A nanobody against a MaoC dehydratase-like protein

The surface this nanobody covered on its target, a MaoC dehydratase-like protein from Paracoccus, was formed mainly by two helical stretches rich in nonpolar side chains, bordered by loops and a little strand. All the structures and binding effects described here came from computational prediction, and none was measured at the bench.

The target sequence was: MMADRQNGTGWSFGPVSGPEMAQWCALLRDDNAIHLRREAAEAAGFGPRRVNPGPANLAYVISAAMAAHPQAEFAEIAAFFAGNVFEGDRLAVALTPGPGGTLYAEGRAAPVLQVQFTFKEHD

The starting nanobody was: QLQLVESGGGLVQAGGSMRLSCAASGTFSIIYVGWHRQAPGKQRELVAKIIRDDTNLDDSVKGRFTISRDNTKNTVYLQMNSLKVEDTAVYYCAALIWDGRARYYWGQGTQVTVSS

Computed backbone of the complex, before any changes:
């Protein structure tokens, strides 16, 4: 589930659900079992929870950025994937100057994803 | 080179309906689409967005516009009903595309003209 503004200072969403991860996998044509089956995630060393697909994590940041800058036109987007999101995680996006956004999973201090973007100048 | 292609624009009378399409060329997965519009003399504004199947619409078009996707055609639609002269604009789609890396693309735009 993608969240819009929830608390007036930023974007929070989740908990990340199995059905939502399956929808992402179908959209991305990504059949990696760690996203779909808990036993596969466990066997790969992540368990007991399934791993959210990386591009879904990026979408949370982009959605927050677009909501915060509704009139802006992105020129470039660069993403640095630093960690995993798991089913059941609650997530927050912190938008930064520069401009950019950072994705955090609740209970973990290290960012999961850092995104930098630029806006196209309007004439 | 990859392009987003908007289609479906044209001339329509006030109160009418029109459906815009935004299609990515190739086999890329569309993560996010925002529909924007720019009326003459105005700044470009976001009117609708979709991420997976979660949608959000600007208040000015709520109840009149609907955004949806058909993943089998790799296409996102903007259904515009009860059109007003104030909806006249060039409509652009912008999309975040995934094929092992993330890229953000803009379409070239399609004109929508609503006559009274």
């Amino acid at each position: 589930m993608m969240a819009d503004r929830q608390n007036g200072t930023g974007w929070s969403f989740g908990p990340v659900s199995g059905p939502e991860m399956a929808q992402w996998c179908a959209l991305l044509r990504d059949d990696n079992a760690i996203h779909l089956r808990r036993e596969a995630a466990e066997a790969a060393g992540f368990g007991p929870r399934r791993v959210n697909p990386g591009p879904a994590n990026l979408a949370y940041v982009i959605s927050a950025a677009m909501a915060a800058h509704p009139q802006a036109e992105f020129a470039e987007i660069a993403a640095f994937f630093a960690g995993n999101v798991f089913e059941g995680d609650r997530l927050a996006v912190a938008l930064t100057p520069g401009p950019g956004g950072t994705l955090y999973a609740e209970g973990r201090a290290a960012p999961v994803l850092q995104v930098q973007f630029t806006f196209k100048e309007h004439d | 080179q990859l392009q987003l292609v908007e289609s479906g624009g044209g001339l329509v009378q006030a109160g009418g309906s029109m459906r815009l399409s935004c299609a990515a060329s190739g086999t890329f997965s569309i993560i996010y689409v925002g529909w924007h519009r720019q009326a003459p003399g105005k700044q470009r504004e976001l009117v609708a967005k979709i991420i997976r199947d979660d949608t959000n619409l600007d208040d000015s078009v709520k109840g009149r516009f609907t955004i949806s996707r058909d993943n089998t055609k790799n296409t996102v639609y903007l259904q515009m009903n009860s059109l007003k002269v104030e909806d006249t604009a060039v409509y652009y789609c912008a999309a975040l595309i995934w094929d092992g890396r993330a890229r953000y693309y803009w379409g070239q735009g399609t004109q929508v003209t609503v006559s009274s």

Residues are numbered sequentially along each chain, without an antibody numbering scheme. At each step, a script made one or more changes to the current lead, the best design up to that point, and the variant was compared with it.

1. W98→L, in CDR3, was predicted to bind far worse. The tryptophan had rested against target L28 and P55, spanning the two helical stretches, and with leucine the nanobody could not be placed reliably. A smaller side chain probably could not bridge that gap as the broad indole ring did.

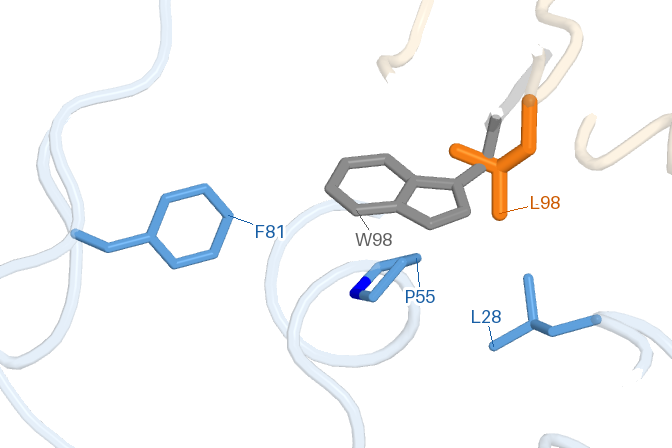
W98→L is shown with the old side chain in gray, the new one in orange, and target L28, P55 and F81 in blue. Here and below, any dashes link polar atoms that lie close in one sampled model; the text goes by what most predictions agree on, which may be fewer bonds.

2. I51→Y in CDR2 came with W98→Y, and predicted affinity decreased sharply. I51 had touched target W24 and S63, while W98 had covered target L28 and P55. No dependable complex emerged. Tyrosine may have been too bulky at the first site or too small at the second, but the effects could not be separated.

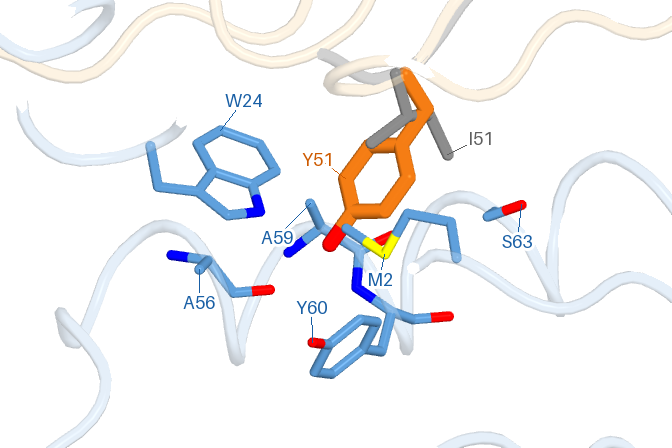
I51→Y is overlaid on the earlier pose, near target W24, A59, Y60 and S63.

3. N56→H, in CDR2, was predicted to be harmless, though it brought no gain. Neither asparagine nor histidine kept up a contact with the target, which may explain the indifference. The starting design remained the current lead.

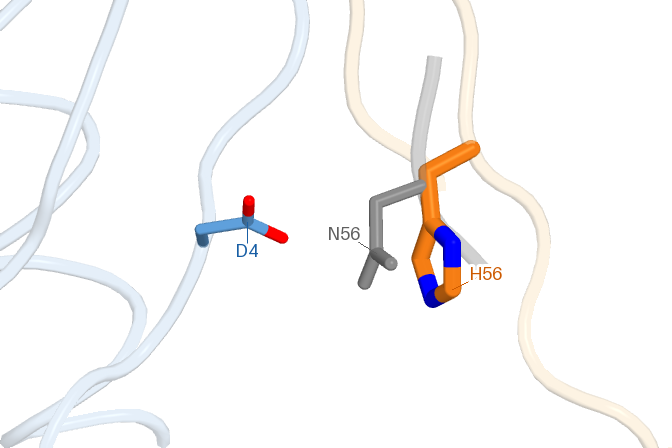
N56→H appears alongside target D4.

4. With D54→F, also in CDR2, predicted affinity stayed about level. The aspartate had hydrogen-bonded to the backbone of target M2, whereas the phenylalanine lay against target M66. A polar contact seemed to have been traded for a nonpolar one of similar worth, and D54 stayed.

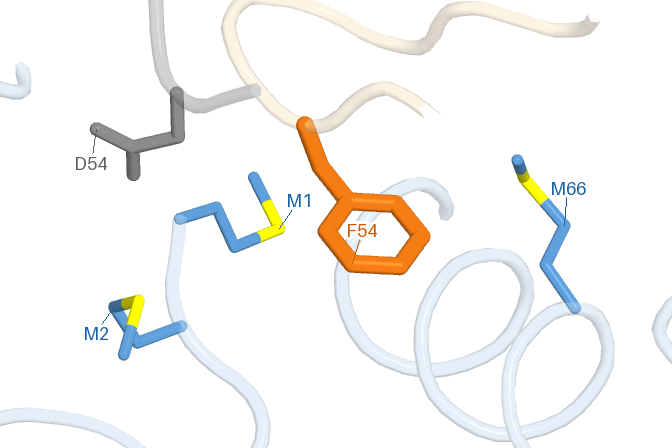
D54→F is drawn with target M1, M2 and M66.

5. The CDR1 variant Y32→W was predicted to bind about as well as the current lead. Both rings leaned on target I62 and M66. The larger one found no additional partner and was not adopted.

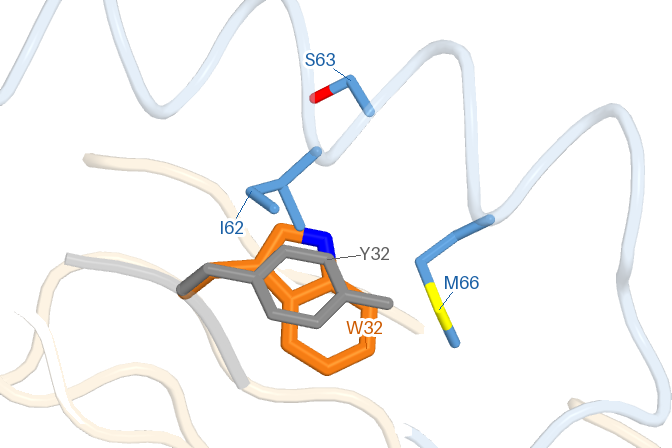
Y32→W is seen beside target I62, S63 and M66.

6. Together, K49→E in CDR2 and Y104→D in CDR3 were predicted to be very harmful. K49 had formed a salt bridge with target D4 and a hydrogen bond to the backbone of target S63, and Y104 had covered target F74 and I77. The variant had no convincing placement. Charge repulsion at the first site, or a carboxylate facing nonpolar groups at the second, could have been responsible.

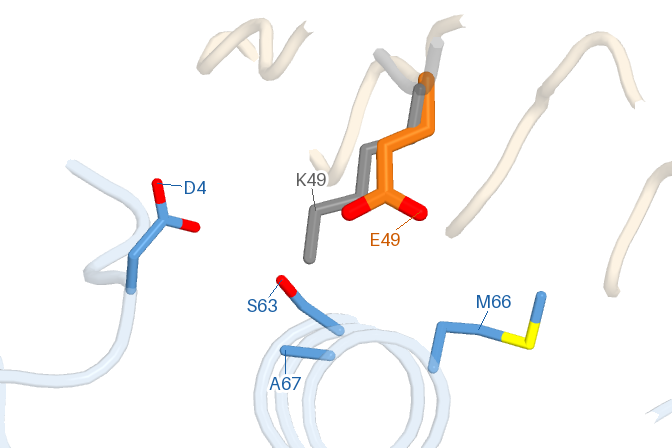
K49→E is superimposed on the earlier pose, with target D4, S63, M66 and A67.

7. Pairing S29→W in CDR1 with I51→S gave a variant that was far inferior by the score. S29 had nestled against target L27 and L28, hydrogen-bonding to their backbone and to target R29. The new binding geometry was uncertain. Tryptophan may have crowded that site, or serine may have left a gap where I51 had met target W24.

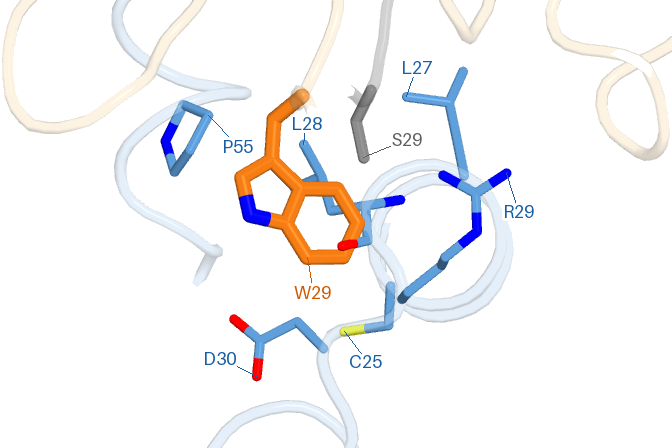
S29→W is laid onto the earlier pose, among target L27, L28, R29 and P55.

8. D53→Y, in CDR2, was predicted to bind far better. The aspartate had only grazed target Q23, and the tyrosine only grazed target L27, so direct contacts did not explain so large a gain. Elsewhere, binder L46 gained a backbone hydrogen bond to target Q71 and binder Y104 reached target A75, while binder R52 lost its packing against target E20. Removing a charge near a partly nonpolar helix face may have helped. This variant became the current lead.

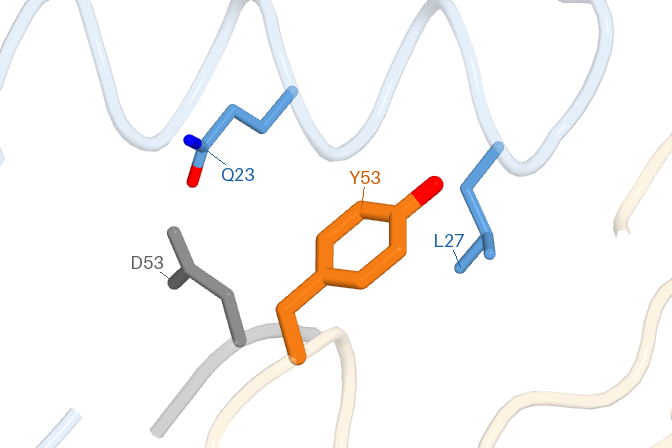
D53→Y is pictured with target Q23 and L27.

9. After I31→V, in CDR1, predicted affinity decreased. Isoleucine had contacted target W24, P55 and A59. Valine, one carbon smaller, kept only the first two, although binder I51 picked up target A59. The shorter side chain probably filled this nonpolar patch less completely.

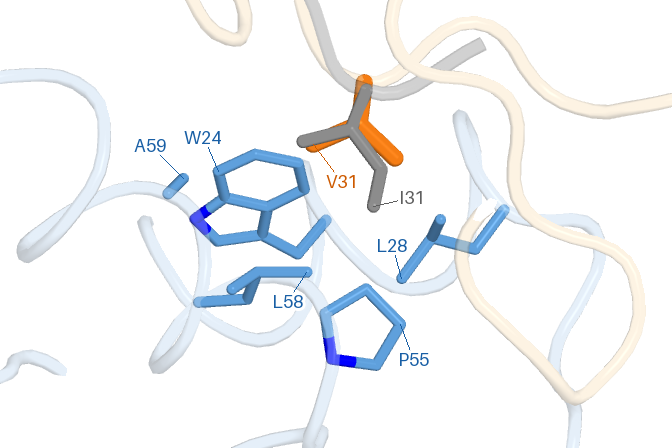
I31→V sits among target W24, L28, P55, L58 and A59.

10. Next door, I30→D was predicted to be harmful. Isoleucine had merely brushed target L27, and aspartate made similarly faint contact with target W24. However, binder I31 lost target W24, and binder Y104 lost target I77. The cost may therefore have been indirect, arising from how CDR1 was seated.

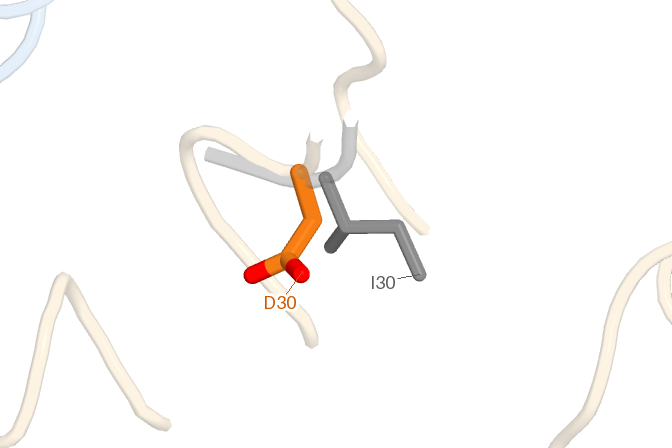
I30→D is shown with no target residue near enough to draw.

11. A102→V, in CDR3, was predicted to bind worse. Alanine had scarcely reached target L58 and I77. Valine pressed against target L58, but binder I31 lost its contact with target A59. The added bulk may have propped the surfaces apart, so that a closer local contact came at the expense of the wider fit.

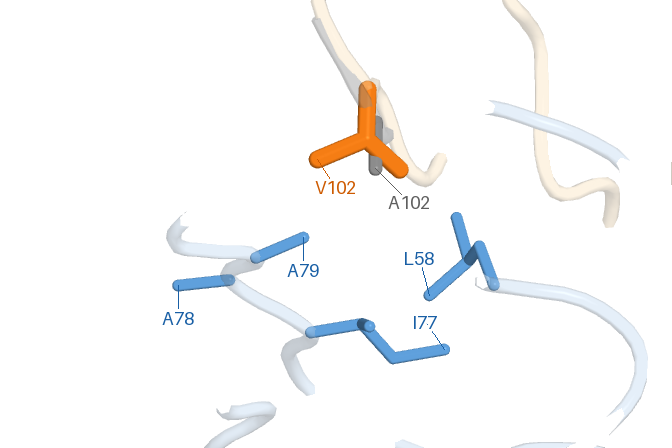
A102→V is drawn beside target L58, I77, A78 and A79.

12. At the same position, A102→R brought a large decrease in predicted affinity. Where alanine had fitted near target L58 and I77, arginine left the model without a trustworthy arrangement. Taken with the valine result, this suggested little room for a bigger residue, especially a long, charged one.

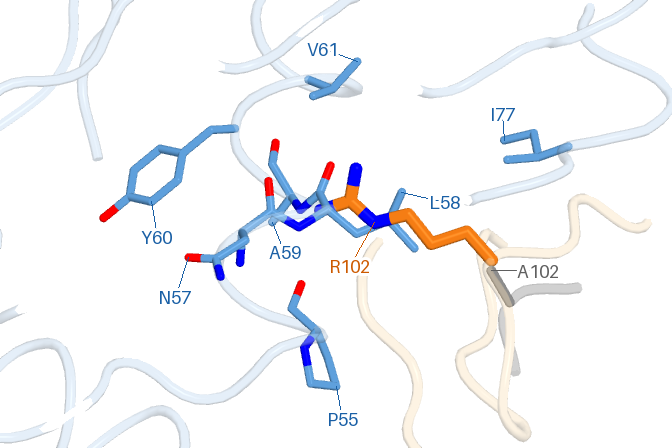
A102→R is placed on the earlier pose, with target P55, L58, V61 and I77.

13. I31→L and I51→L were jointly predicted to be helpful. L31 kept target W24 and P55 and exchanged target A59 for L28. In the current lead, I51 had touched only target S63, whereas L51 also reached target F13, W24, A59 and Y60, and the nanobody shifted on the surface. Leucine branches farther from the backbone than isoleucine, which may have suited this nonpolar patch. Neither change could be credited alone, and both were carried forward.

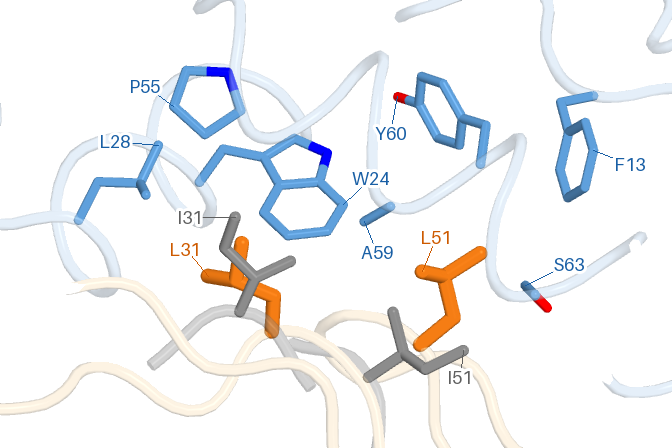
I31→L and I51→L appear with target F13, W24, L28, P55, A59, Y60 and S63.

14. Y53→L was far inferior by the score. By now the tyrosine lay against target Q23 and L27, but leucine held no lasting contact. The nanobody moved, with binder L31 losing target L28 and binder Y32 losing target S63. Being uncharged was apparently not enough here, and the reach or shape of tyrosine seemed to matter.

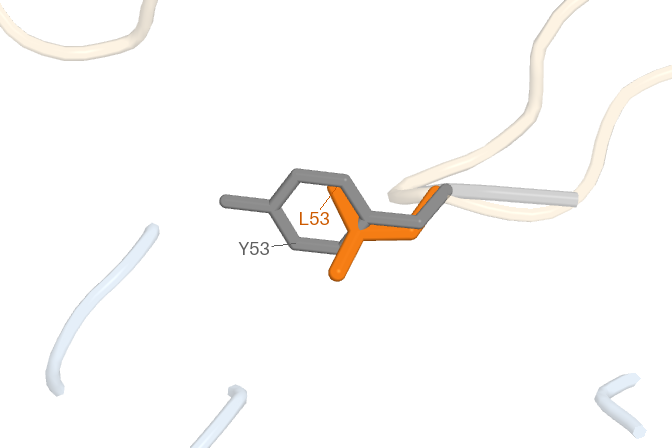
Y53→L is shown with the old binder laid onto the new pose and no target residue close enough to draw.

15. The combination of Y32→Q and R52→A was predicted to bind worse. Glutamine kept the contacts with target S63 and M66 and added a hydrogen bond to the backbone of that serine. R52 had stretched along target E20, Q23, W24 and L27, hydrogen-bonding to Q23, and alanine retained only W24. Losing that coverage was a plausible cause, though neither change was tried alone.

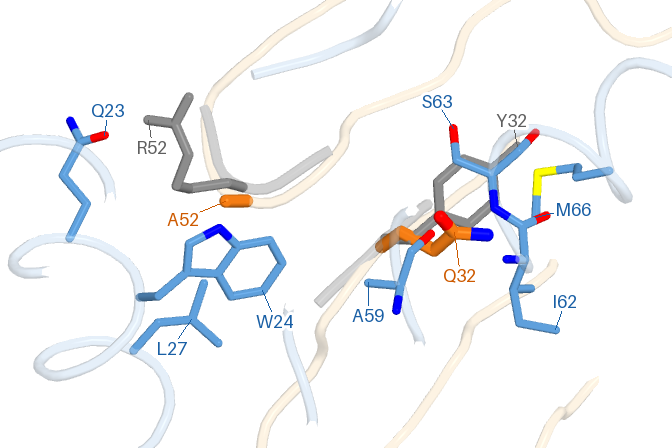
Y32→Q and R52→A are seen with target Q23, W24, L27, S63 and M66.

16. When G26→L in CDR1 accompanied Y53→F, predicted affinity decreased steeply. G26 had hardly met target R29, while L26 made a backbone hydrogen bond to it. Phenylalanine kept the tyrosine's contacts with target Q23 and L27. These contacts did not account for the drop, which might have reflected the loss of glycine's flexibility, tyrosine's hydroxyl, or both.

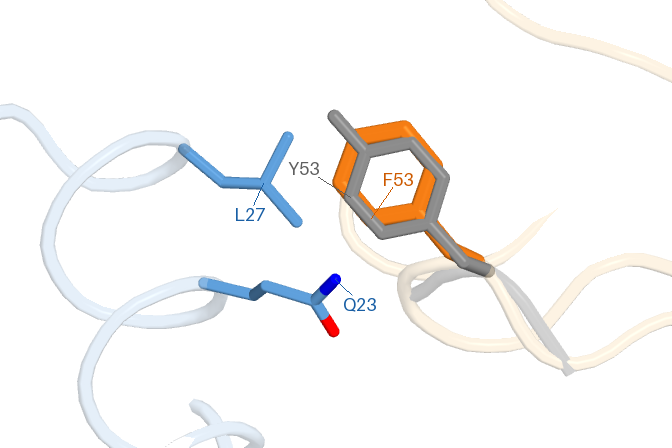
Y53→F is displayed next to target Q23 and L27.

17. Y32→L was predicted to bind better. Tyrosine had been touching target S63 and M66, and leucine held both while adding target I62. In the binder's framework, L46 took over from H36 against target M66 and P70, forming a backbone hydrogen bond with the proline. Since tryptophan had offered no gain earlier, a compact aliphatic group may have fitted this helix better than a ring. The change entered the current lead.

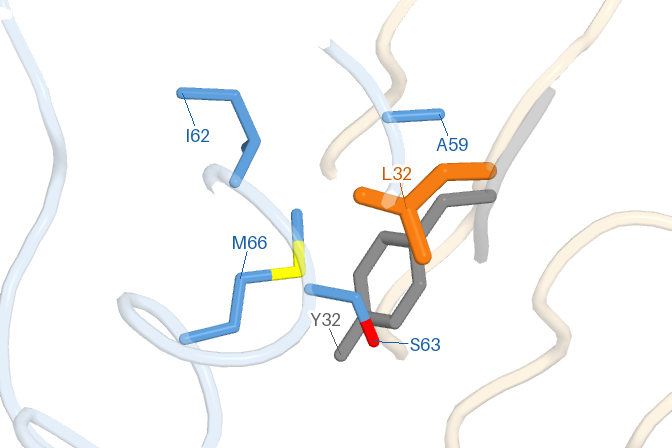
Y32→L is pictured among target A59, I62, S63 and M66.

18. L96→F, in CDR3, left predicted affinity essentially unchanged. Phenylalanine kept the contacts with target L58, A59 and I62 and extended to target I77, but binder L46 lost its backbone hydrogen bond with target P70. Gains and losses perhaps cancelled, and L96 was retained.

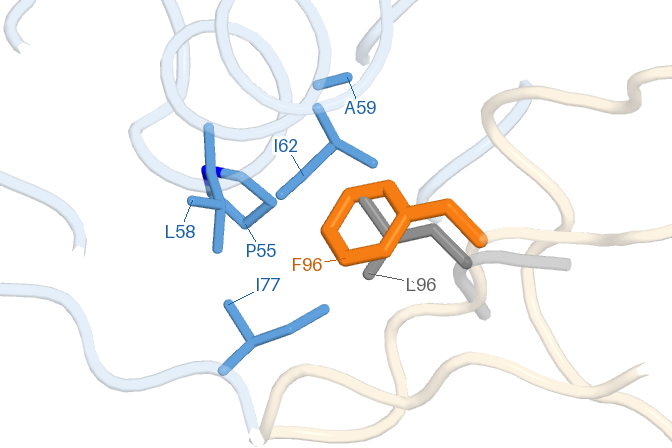
L96→F is shown with target P55, L58, A59, I62 and I77.

The best design of the series was the one from step 17, carrying I31→L, Y32→L, I51→L and D53→Y. It was predicted to bind far better than the start, and its interface was modelled with confidence.

Its sequence was: QLQLVESGGGLVQAGGSMRLSCAASGTFSILLVGWHRQAPGKQRELVAKILRYDTNLDDSVKGRFTISRDNTKNTVYLQMNSLKVEDTAVYYCAALIWDGRARYYWGQGTQVTVSS

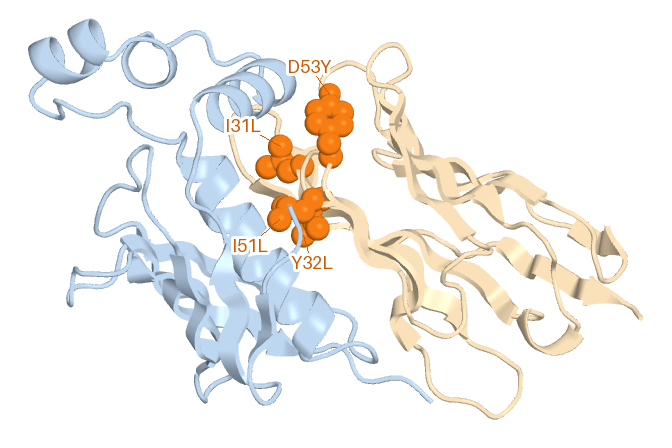
The whole final complex is shown with the target in pale blue, the binder in pale orange, and side chains that differ from the start as orange spheres.

For this target, the predictions favored a closely fitted nonpolar center. Leucines at binder positions 31, 32 and 51 covered the helical surface around target W24, P55, I62 and M66. In CDR3, they favored tryptophan at 98 across target L28 and P55, accepted leucine or phenylalanine at 96, and preferred a small alanine at 102. Tyrosine was the favored residue at binder position 53, beside target Q23.

Around that center, the best design kept binder S29 hydrogen-bonded to the backbone of target L27, binder K49 bonded to target S63, and binder Y104 against target F74 and I77. Binder R52 and R44 formed salt bridges with target E20 and E73, respectively. Support for these five was less direct, since none was changed alone.

The predictions disfavored smaller side chains at binder positions 31 and 98, larger ones at 102, aspartate at 30, and aspartate or leucine at 53. Extra aromatic bulk at 32, 54 or 96 brought no predicted benefit, suggesting that a side chain's fit counted for more than its size.